# Fitting a nanobody to a Serratia symbiotica fimbrial protein

The site on this fimbrial protein from Serratia symbiotica mixes proline and tyrosine rings with charged and polar groups. A binder has to cover the nonpolar surface while compensating the polar groups for any water it displaces.

Target: MASQQEVKLGHITQNELKDQGSSKPRPFGIQLENCDITAVGKVVSITFDGSTAGSGTTANLLGIPGVRGAGIAITDANGNRIALGQKTSLLKLVQGDNRLYFSAYLQGLASAAVVPGEFSSIADFVIDYQ

Starting nanobody: EVQLVESGGGLVQAGGSLRLSCAASGRTFIILAMGWFRQAPGKERTFVARIYISNGRTYYADSVKGRFTISRDNAKNTVYLQMNSLKPEDTAIYYCAAADFESDDDDYDYWGQGTQVTVSS

Computed backbone of the complex, before any changes:
Amino acid sequence: MASQQEVKLGHITQNELKDQGSSKPRPFGIQLENCDITAVGKVVSITFDGSTAGSGTTANLLGIPGVRGAGIAITDANGNRIALGQKTSLLKLVQGDNRLYFSAYLQGLASAAVVPGEFSSIADFVIDYQ
Amino acid sequence: EVQLVESGGGLVQAGGSLRLSCAASGRTFIILAMGWFRQAPGKERTFVARIYISNGRTYYADSVKGRFTISRDNAKNTVYLQMNSLKPEDTAIYYCAAADFESDDDDYDYWGQGTQVTVSS
Repeated sequence: MASQQEVKLGHITQNELKDQGSSKPRPFGIQLENCDITAVGKVVSITFDGSTAGSGTTANLLGIPGVRGAGIAITDANGNRIALGQKTSLLKLVQGDNRLYFSAYLQGLASAAVVPGEFSSIADFVIDYQ
Repeated sequence: EVQLVESGGGLVQAGGSLRLSCAASGRTFIILAMGWFRQAPGKERTFVARIYISNGRTYYADSVKGRFTISRDNAKNTVYLQMNSLKPEDTAIYYCAAADFESDDDDYDYWGQGTQVTVSS
């Protein structure tokens, strides 16, 4: 079974999301312990999966149940958006422990107004060793 | 380790402009945000501007809003501070700083050596 992580996005105001604005990013990591790069290879890619939201330039965000005016964006450490279902670029591993770095933030969408309220969402991730 | 190197400081007359640069090297993939701080003689170091790497969201101190713009070039791991309408009160050593993924608030782990900006009246 895959390890579970909780990423808290904090309090986000409607003003931050208006006109397709976005919230303060919150960092998270995926820890890979005791990697033997002679056995699993020297590179890895990650795919995030879940229900999708958004369109156009903000397509393939992680959808939020009951929310139509916002989705969750995920980026790699360089600020490149990671669309749900899309493999990341290849990430280099070192022998032993590795940590892969990402960020998540709310992205306002043009399709609907953001309604105040509590929210949560779930995404799975798959690690592809090469 | 992350290393930060500032450049672009100098002497300028009031009303003028300068552009500061800060190049990051080393383990740049751990950087969450980069920013600028300044320290005038005899004063404490104060926040000027911050930009987040993942989505480009920016924050500014009230004293520089509308005059300074922080921007980034992620491909070069470089941030810039465009300083317009400079005043003698902007005279300071300007420091580039970076917060890593383990930093929550205004806790910056990496600092440059600083670059002097002097604004003459």

All structures and outcomes here are computed, and none is confirmed by experiment. Numbering runs sequentially along each chain, without an antibody scheme. Each design is compared with the working design, the best so far.

## R27E/S54A

Would R27E/S54A bind more weakly than the starting nanobody, or more strongly?

Prediction: Stronger, most likely. In CDR1, Arg27 only grazes target Tyr101, and Glu27 has no steady contact. In CDR2, Ala54 keeps the serine's contact with target Pro25 but loses Thr75. A methyl may suit the proline, though neither substitution is tested alone. Both enter the working design.

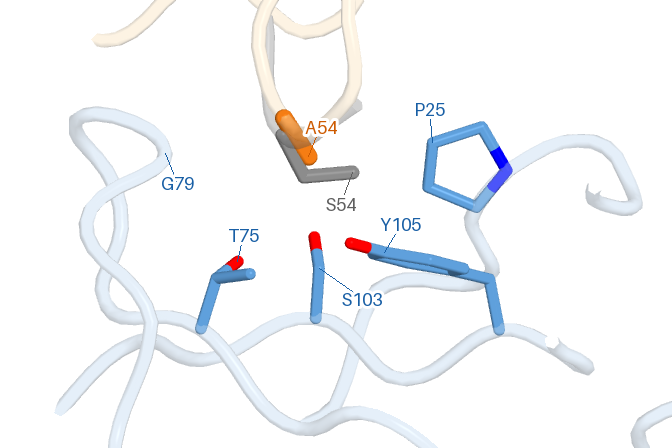
S54A near target Pro25 and Thr75, with the old side chain gray, the new one orange and target residues blue. In every panel, a dashed line is a polar contact in that particular model; the text counts only contacts that most of the models share.

## Y52E/F101M

Does Y52E/F101M cost any binding?

Prediction: Yes, a great deal. Binder Tyr52 lies against target Lys24 and Pro25, while Phe101 in CDR3 meets target Pro27, Ala77, Tyr101 and Phe102. With both rings replaced, the nanobody cannot be placed reliably.

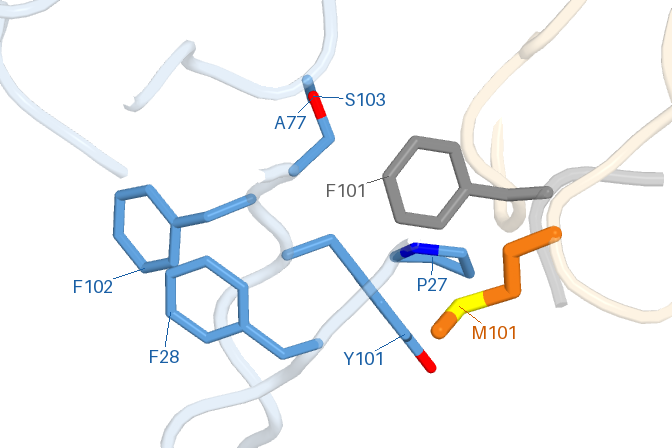
F101M near target Pro27, Ala77 and Tyr101.

## L32F

Does L32F at least match the working design?

Prediction: Yes, and surpasses it. Leu32 in CDR1 touches only target Pro27, whereas Phe32 spans target Pro25, Arg26 and Pro27. The broad ring probably covers this stretch better. Elsewhere, binder Asp106 gains a salt bridge to target Lys24 and binder Glu102 a hydrogen bond to target Tyr101, while binder Ile30 loses contact. L32F is kept.

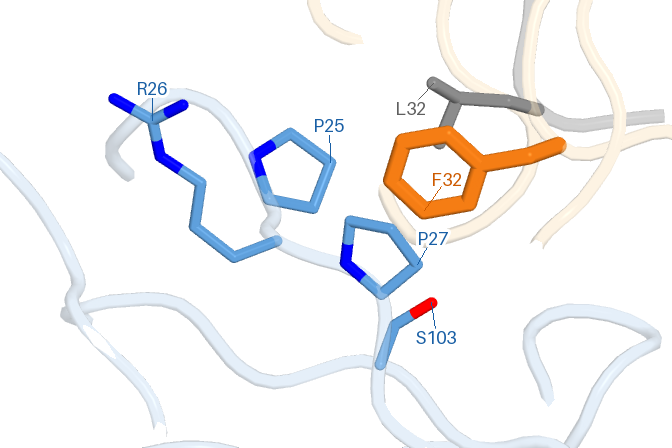
L32F beside target Pro25, Arg26 and Pro27.

## Y52S/A54F

Is Y52S/A54F expected to bind more strongly?

Prediction: No, it appears far weaker. Both CDR2 positions ordinarily touch target Pro25, and the variant has no dependable pose. Lost tyrosine packing or crowding by phenylalanine could be responsible.

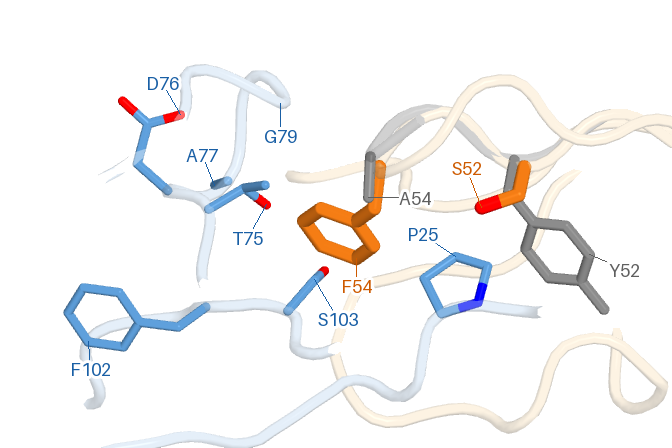
Y52S/A54F laid onto the earlier pose, near target Pro25 and Thr75.

## F32L/A54S

Is F32L/A54S likely to strengthen binding?

Prediction: No, it probably weakens it greatly. Binder Leu32 retreats to target Pro27 alone. Binder Ser54 keeps target Pro25, regains Thr75 and hydrogen-bonds to Ser103. That bond may do little more than replace one to water, leaving the lost packing uncompensated.

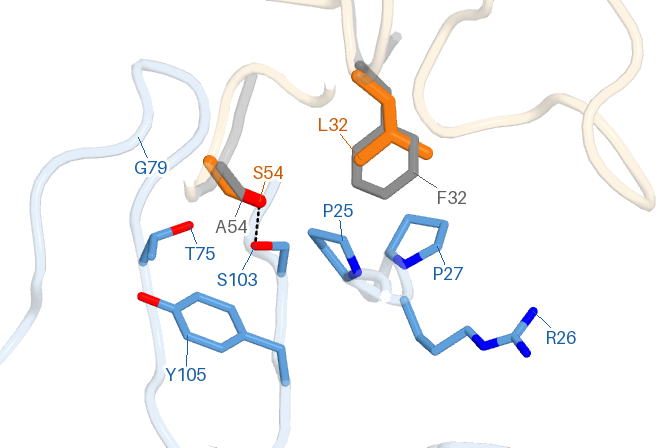
F32L/A54S near target Pro25, Pro27 and Ser103.

## Y52K

Would Y52K weaken or strengthen binding?

Prediction: Weaken it sharply, most likely. No reliable pose emerges. Lysine removes the ring lying against target Lys24 and Pro25 and brings positive charge toward an already positive patch, either of which could hurt.

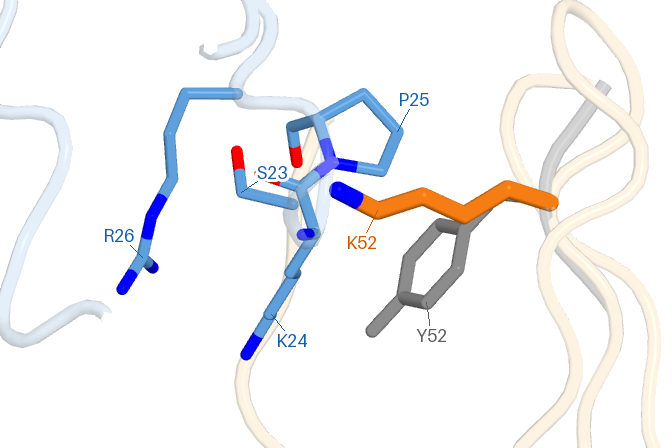
Y52K laid onto the earlier pose, near target Lys24, Pro25 and Arg26.

## F101V/E102D

Does F101V/E102D cost anything in binding?

Prediction: Yes, much is lost. Binder Val101 no longer reaches target Ala77. Binder Asp102 keeps the salt bridge to target Arg99 but loses glutamate's hydrogen bond and packing with target Tyr101. These shorter CDR3 side chains may lack the necessary reach.

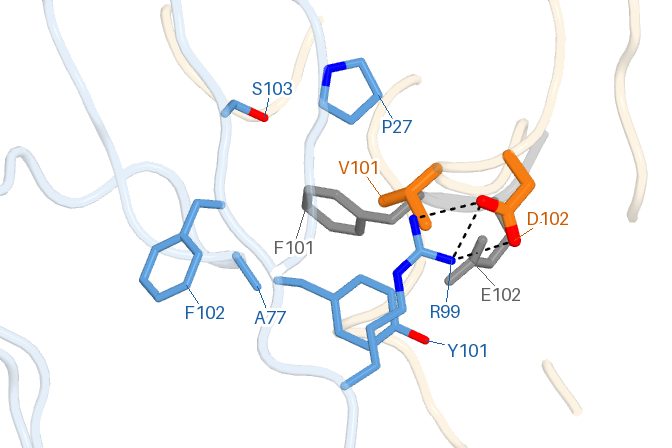
F101V/E102D near target Ala77, Arg99 and Tyr101.

## A33G

Is A33G at least as good as the working design?

Prediction: Yes, it roughly matches it. Neither residue at this CDR1 position steadily touches the target, which may explain the tolerance. The working design keeps Ala33.

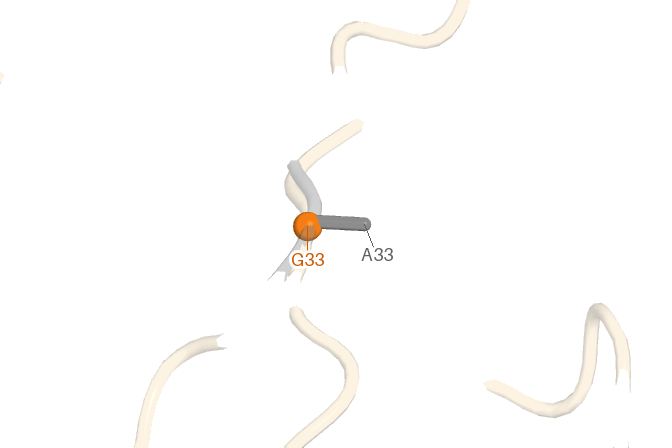
A33G, with no target residue close enough to draw.

## A54T/N55Q

Is A54T/N55Q predicted to bind more strongly?

Prediction: No, it appears much weaker. Binder Thr54 leaves target Pro25 for Ala77 and a backbone hydrogen bond with Gly79. Binder Asn55 hydrogen-bonds to target Ser22 and the Ser23 backbone; glutamine bonds to target Ser103 instead, still touching Pro25 and Tyr105. The larger pair seems to shift CDR2 unfavorably.

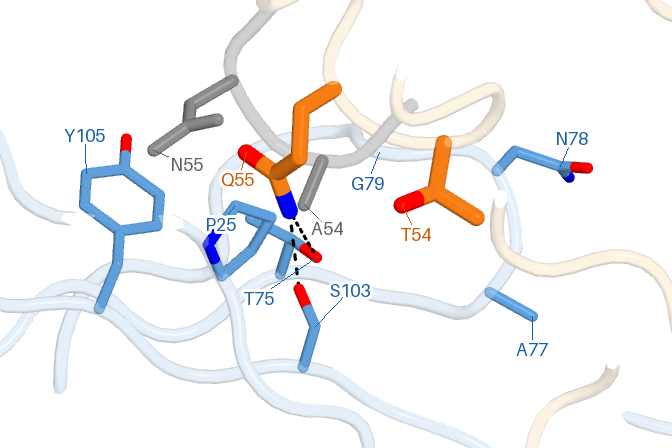
A54T/N55Q near target Pro25, Gly79 and Ser103.

## N55S/D105S

Is N55S/D105S likely to improve binding?

Prediction: No, a large loss is likely. The pair replaces both the hydrogen-bonding Asn55 and CDR3's Asp105, which forms salt bridges with target Lys24 and Arg26. No trustworthy pose is available to show what remains.

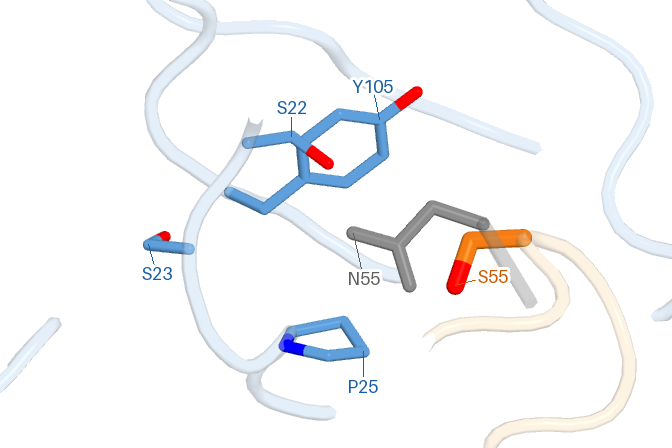
N55S laid onto the earlier pose, near target Ser22 and Ser23.

## Y59W/F101I

Would Y59W/F101I bind more weakly or more strongly?

Prediction: Weaker, most likely. Tyr59 in CDR2 hydrogen-bonds to target Glu16 and rests against Lys24, while tryptophan holds neither. Binder Ile101 loses target Ala77, and binder Glu102 loses its salt bridge. Either substitution could contribute.

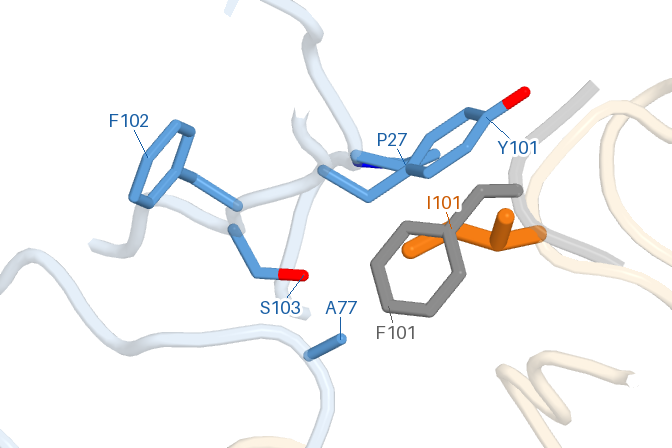
F101I near target Pro27, Ala77 and Tyr101.

## N55S

Does N55S alone cost any binding?

Prediction: Yes, a great deal. This substitution suffices to leave the pose uncertain. Serine is probably too short to reproduce the asparagine's hydrogen bonds to target Ser22 and Ser23.

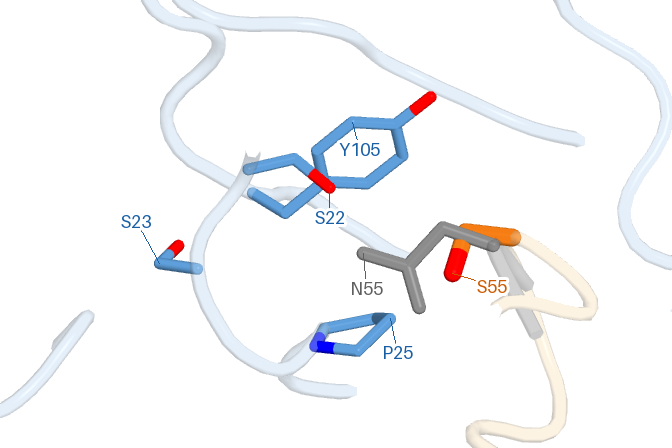
N55S near target Ser22, Ser23 and Tyr105.

## N55Q/E102I

Does N55Q/E102I measure up to the working design?

Prediction: No, it falls far short. The complex cannot be modelled with confidence. Glutamine may misplace the amide, and isoleucine cannot make glutamate's polar bonds to target Arg99 and Tyr101.

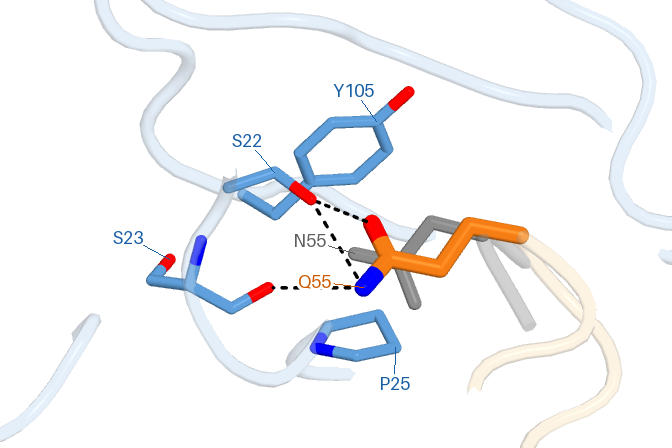
N55Q near target Ser22, Ser23 and Pro25.

## R57L

Is R57L expected to bind more strongly?

Prediction: No, it appears comparable. Arg57 in CDR2 forms a salt bridge with target Glu16, whereas leucine only brushes target Ser22, Ser23 and Lys24. The bridge apparently adds little overall. The working design keeps Arg57.

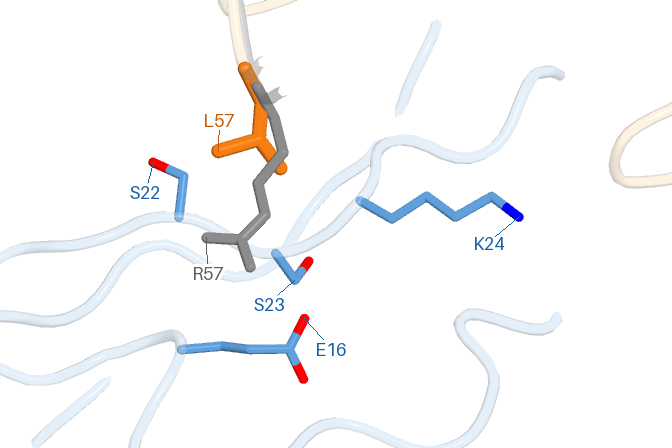
R57L near target Glu16 and Ser22.

## F101R/E102W

Is F101R/E102W likely to strengthen binding?

Prediction: No, it probably weakens it severely. Binder Arg101 hydrogen-bonds to target Ser103 and the Phe102 backbone but loses Ala77. Binder Trp102 still touches target Tyr101, without glutamate's salt bridge or hydrogen bond. The new bonds seem a poor exchange.

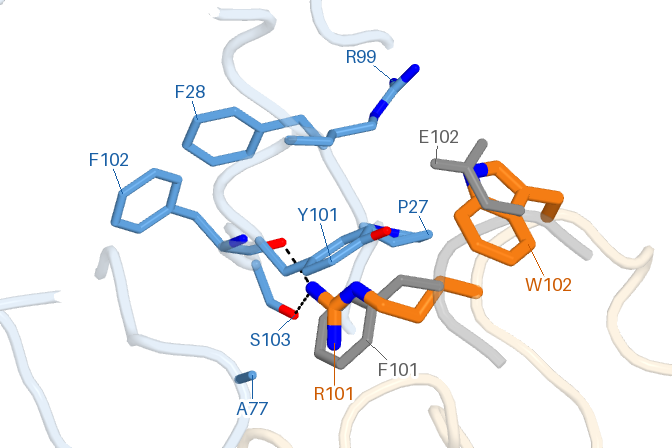
F101R/E102W near target Arg99, Tyr101, Phe102 and Ser103.

## Y52F/A54L

Would Y52F/A54L be a weaker binder or a stronger one?

Prediction: Far weaker, most likely. With no credible pose, contacts cannot explain the result. Leucine may crowd the space beside target Pro25, or the binder tyrosine's hydroxyl may matter.

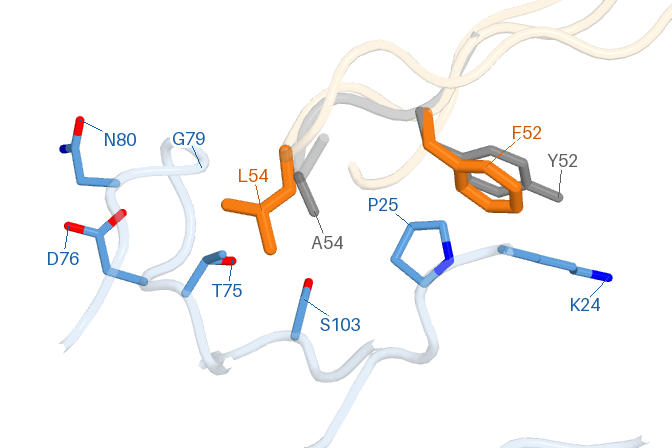
Y52F/A54L laid onto the earlier pose, near target Lys24, Pro25 and Thr75.

## F101H

Does F101H carry a cost in binding?

Prediction: Yes, binding weakens. Histidine keeps target Pro27 and Tyr101 and hydrogen-bonds to the target Phe102 backbone, but loses Ala77. Binder Glu102 also lets go of target Tyr101. This patch seems to prefer a larger, less polar ring.

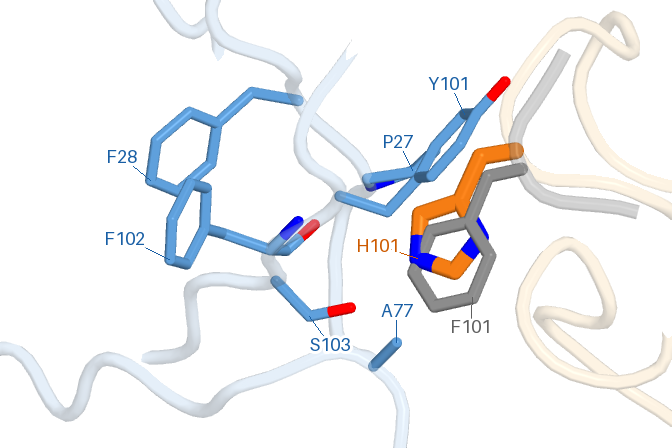
F101H near target Pro27, Tyr101 and Phe102.

## R57K/D100T

Does R57K/D100T at least equal the working design?

Prediction: Yes, and surpasses it. Binder Lys57 trades the salt bridge with target Glu16 for packing against Ser22 and a hydrogen bond to its backbone. CDR3 position 100 has no steady target contact before or after, so any effect there is presumably indirect. Neither substitution can be credited alone, and both are kept.

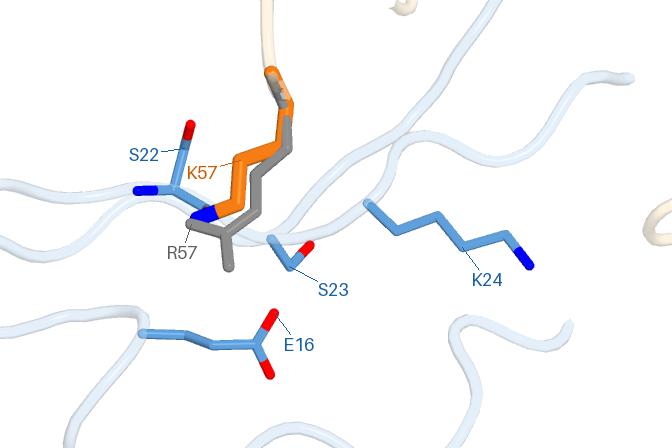
R57K near target Glu16 and Ser22.

## R27E/L32F/S54A/R57K/D100T

The best design carries these substitutions. It has a confidently modelled interface and is predicted to bind far better than the starting nanobody.

Final nanobody: EVQLVESGGGLVQAGGSLRLSCAASGETFIIFAMGWFRQAPGKERTFVARIYIANGKTYYADSVKGRFTISRDNAKNTVYLQMNSLKPEDTAIYYCAAATFESDDDDYDYWGQGTQVTVSS

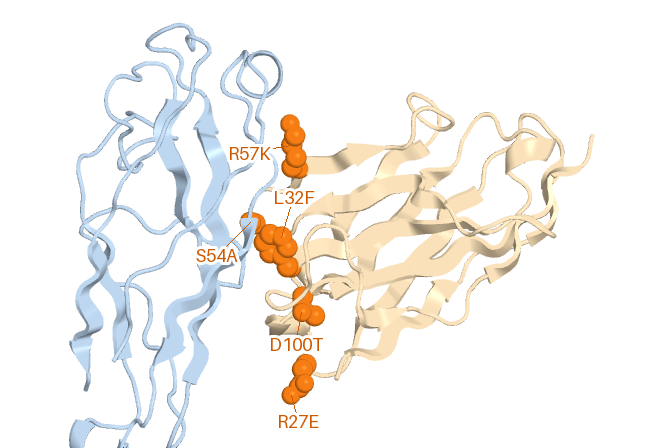
The final complex, with the target pale blue, the binder pale orange and the substituted side chains as orange spheres.

## What this target wants from a binder

The predictions favor aromatic cover for the target's prolines: binder Phe32 across Pro25 to Pro27, binder Tyr52 against Lys24 and Pro25, and binder Phe101 against target Pro27, Ala77 and Tyr101. They also favor a small residue, alanine, at binder position 54, although larger ones appear only in paired substitutions.

Among polar contacts, binder Asn55 has the clearest support, with its amide reaching target Ser22 and Ser23. Paired substitutions suggest keeping binder Glu102 opposite target Arg99, binder Asp105 opposite Lys24 and Arg26, and binder Tyr59 near Glu16. Binder positions 33 and 57 appear more tolerant.

The predictions argue against lysine at binder position 52, bulk at 54, a change of length at 55 and replacement of Phe101. An extra hydrogen bond does not rescue the designs that give up established packing to make it.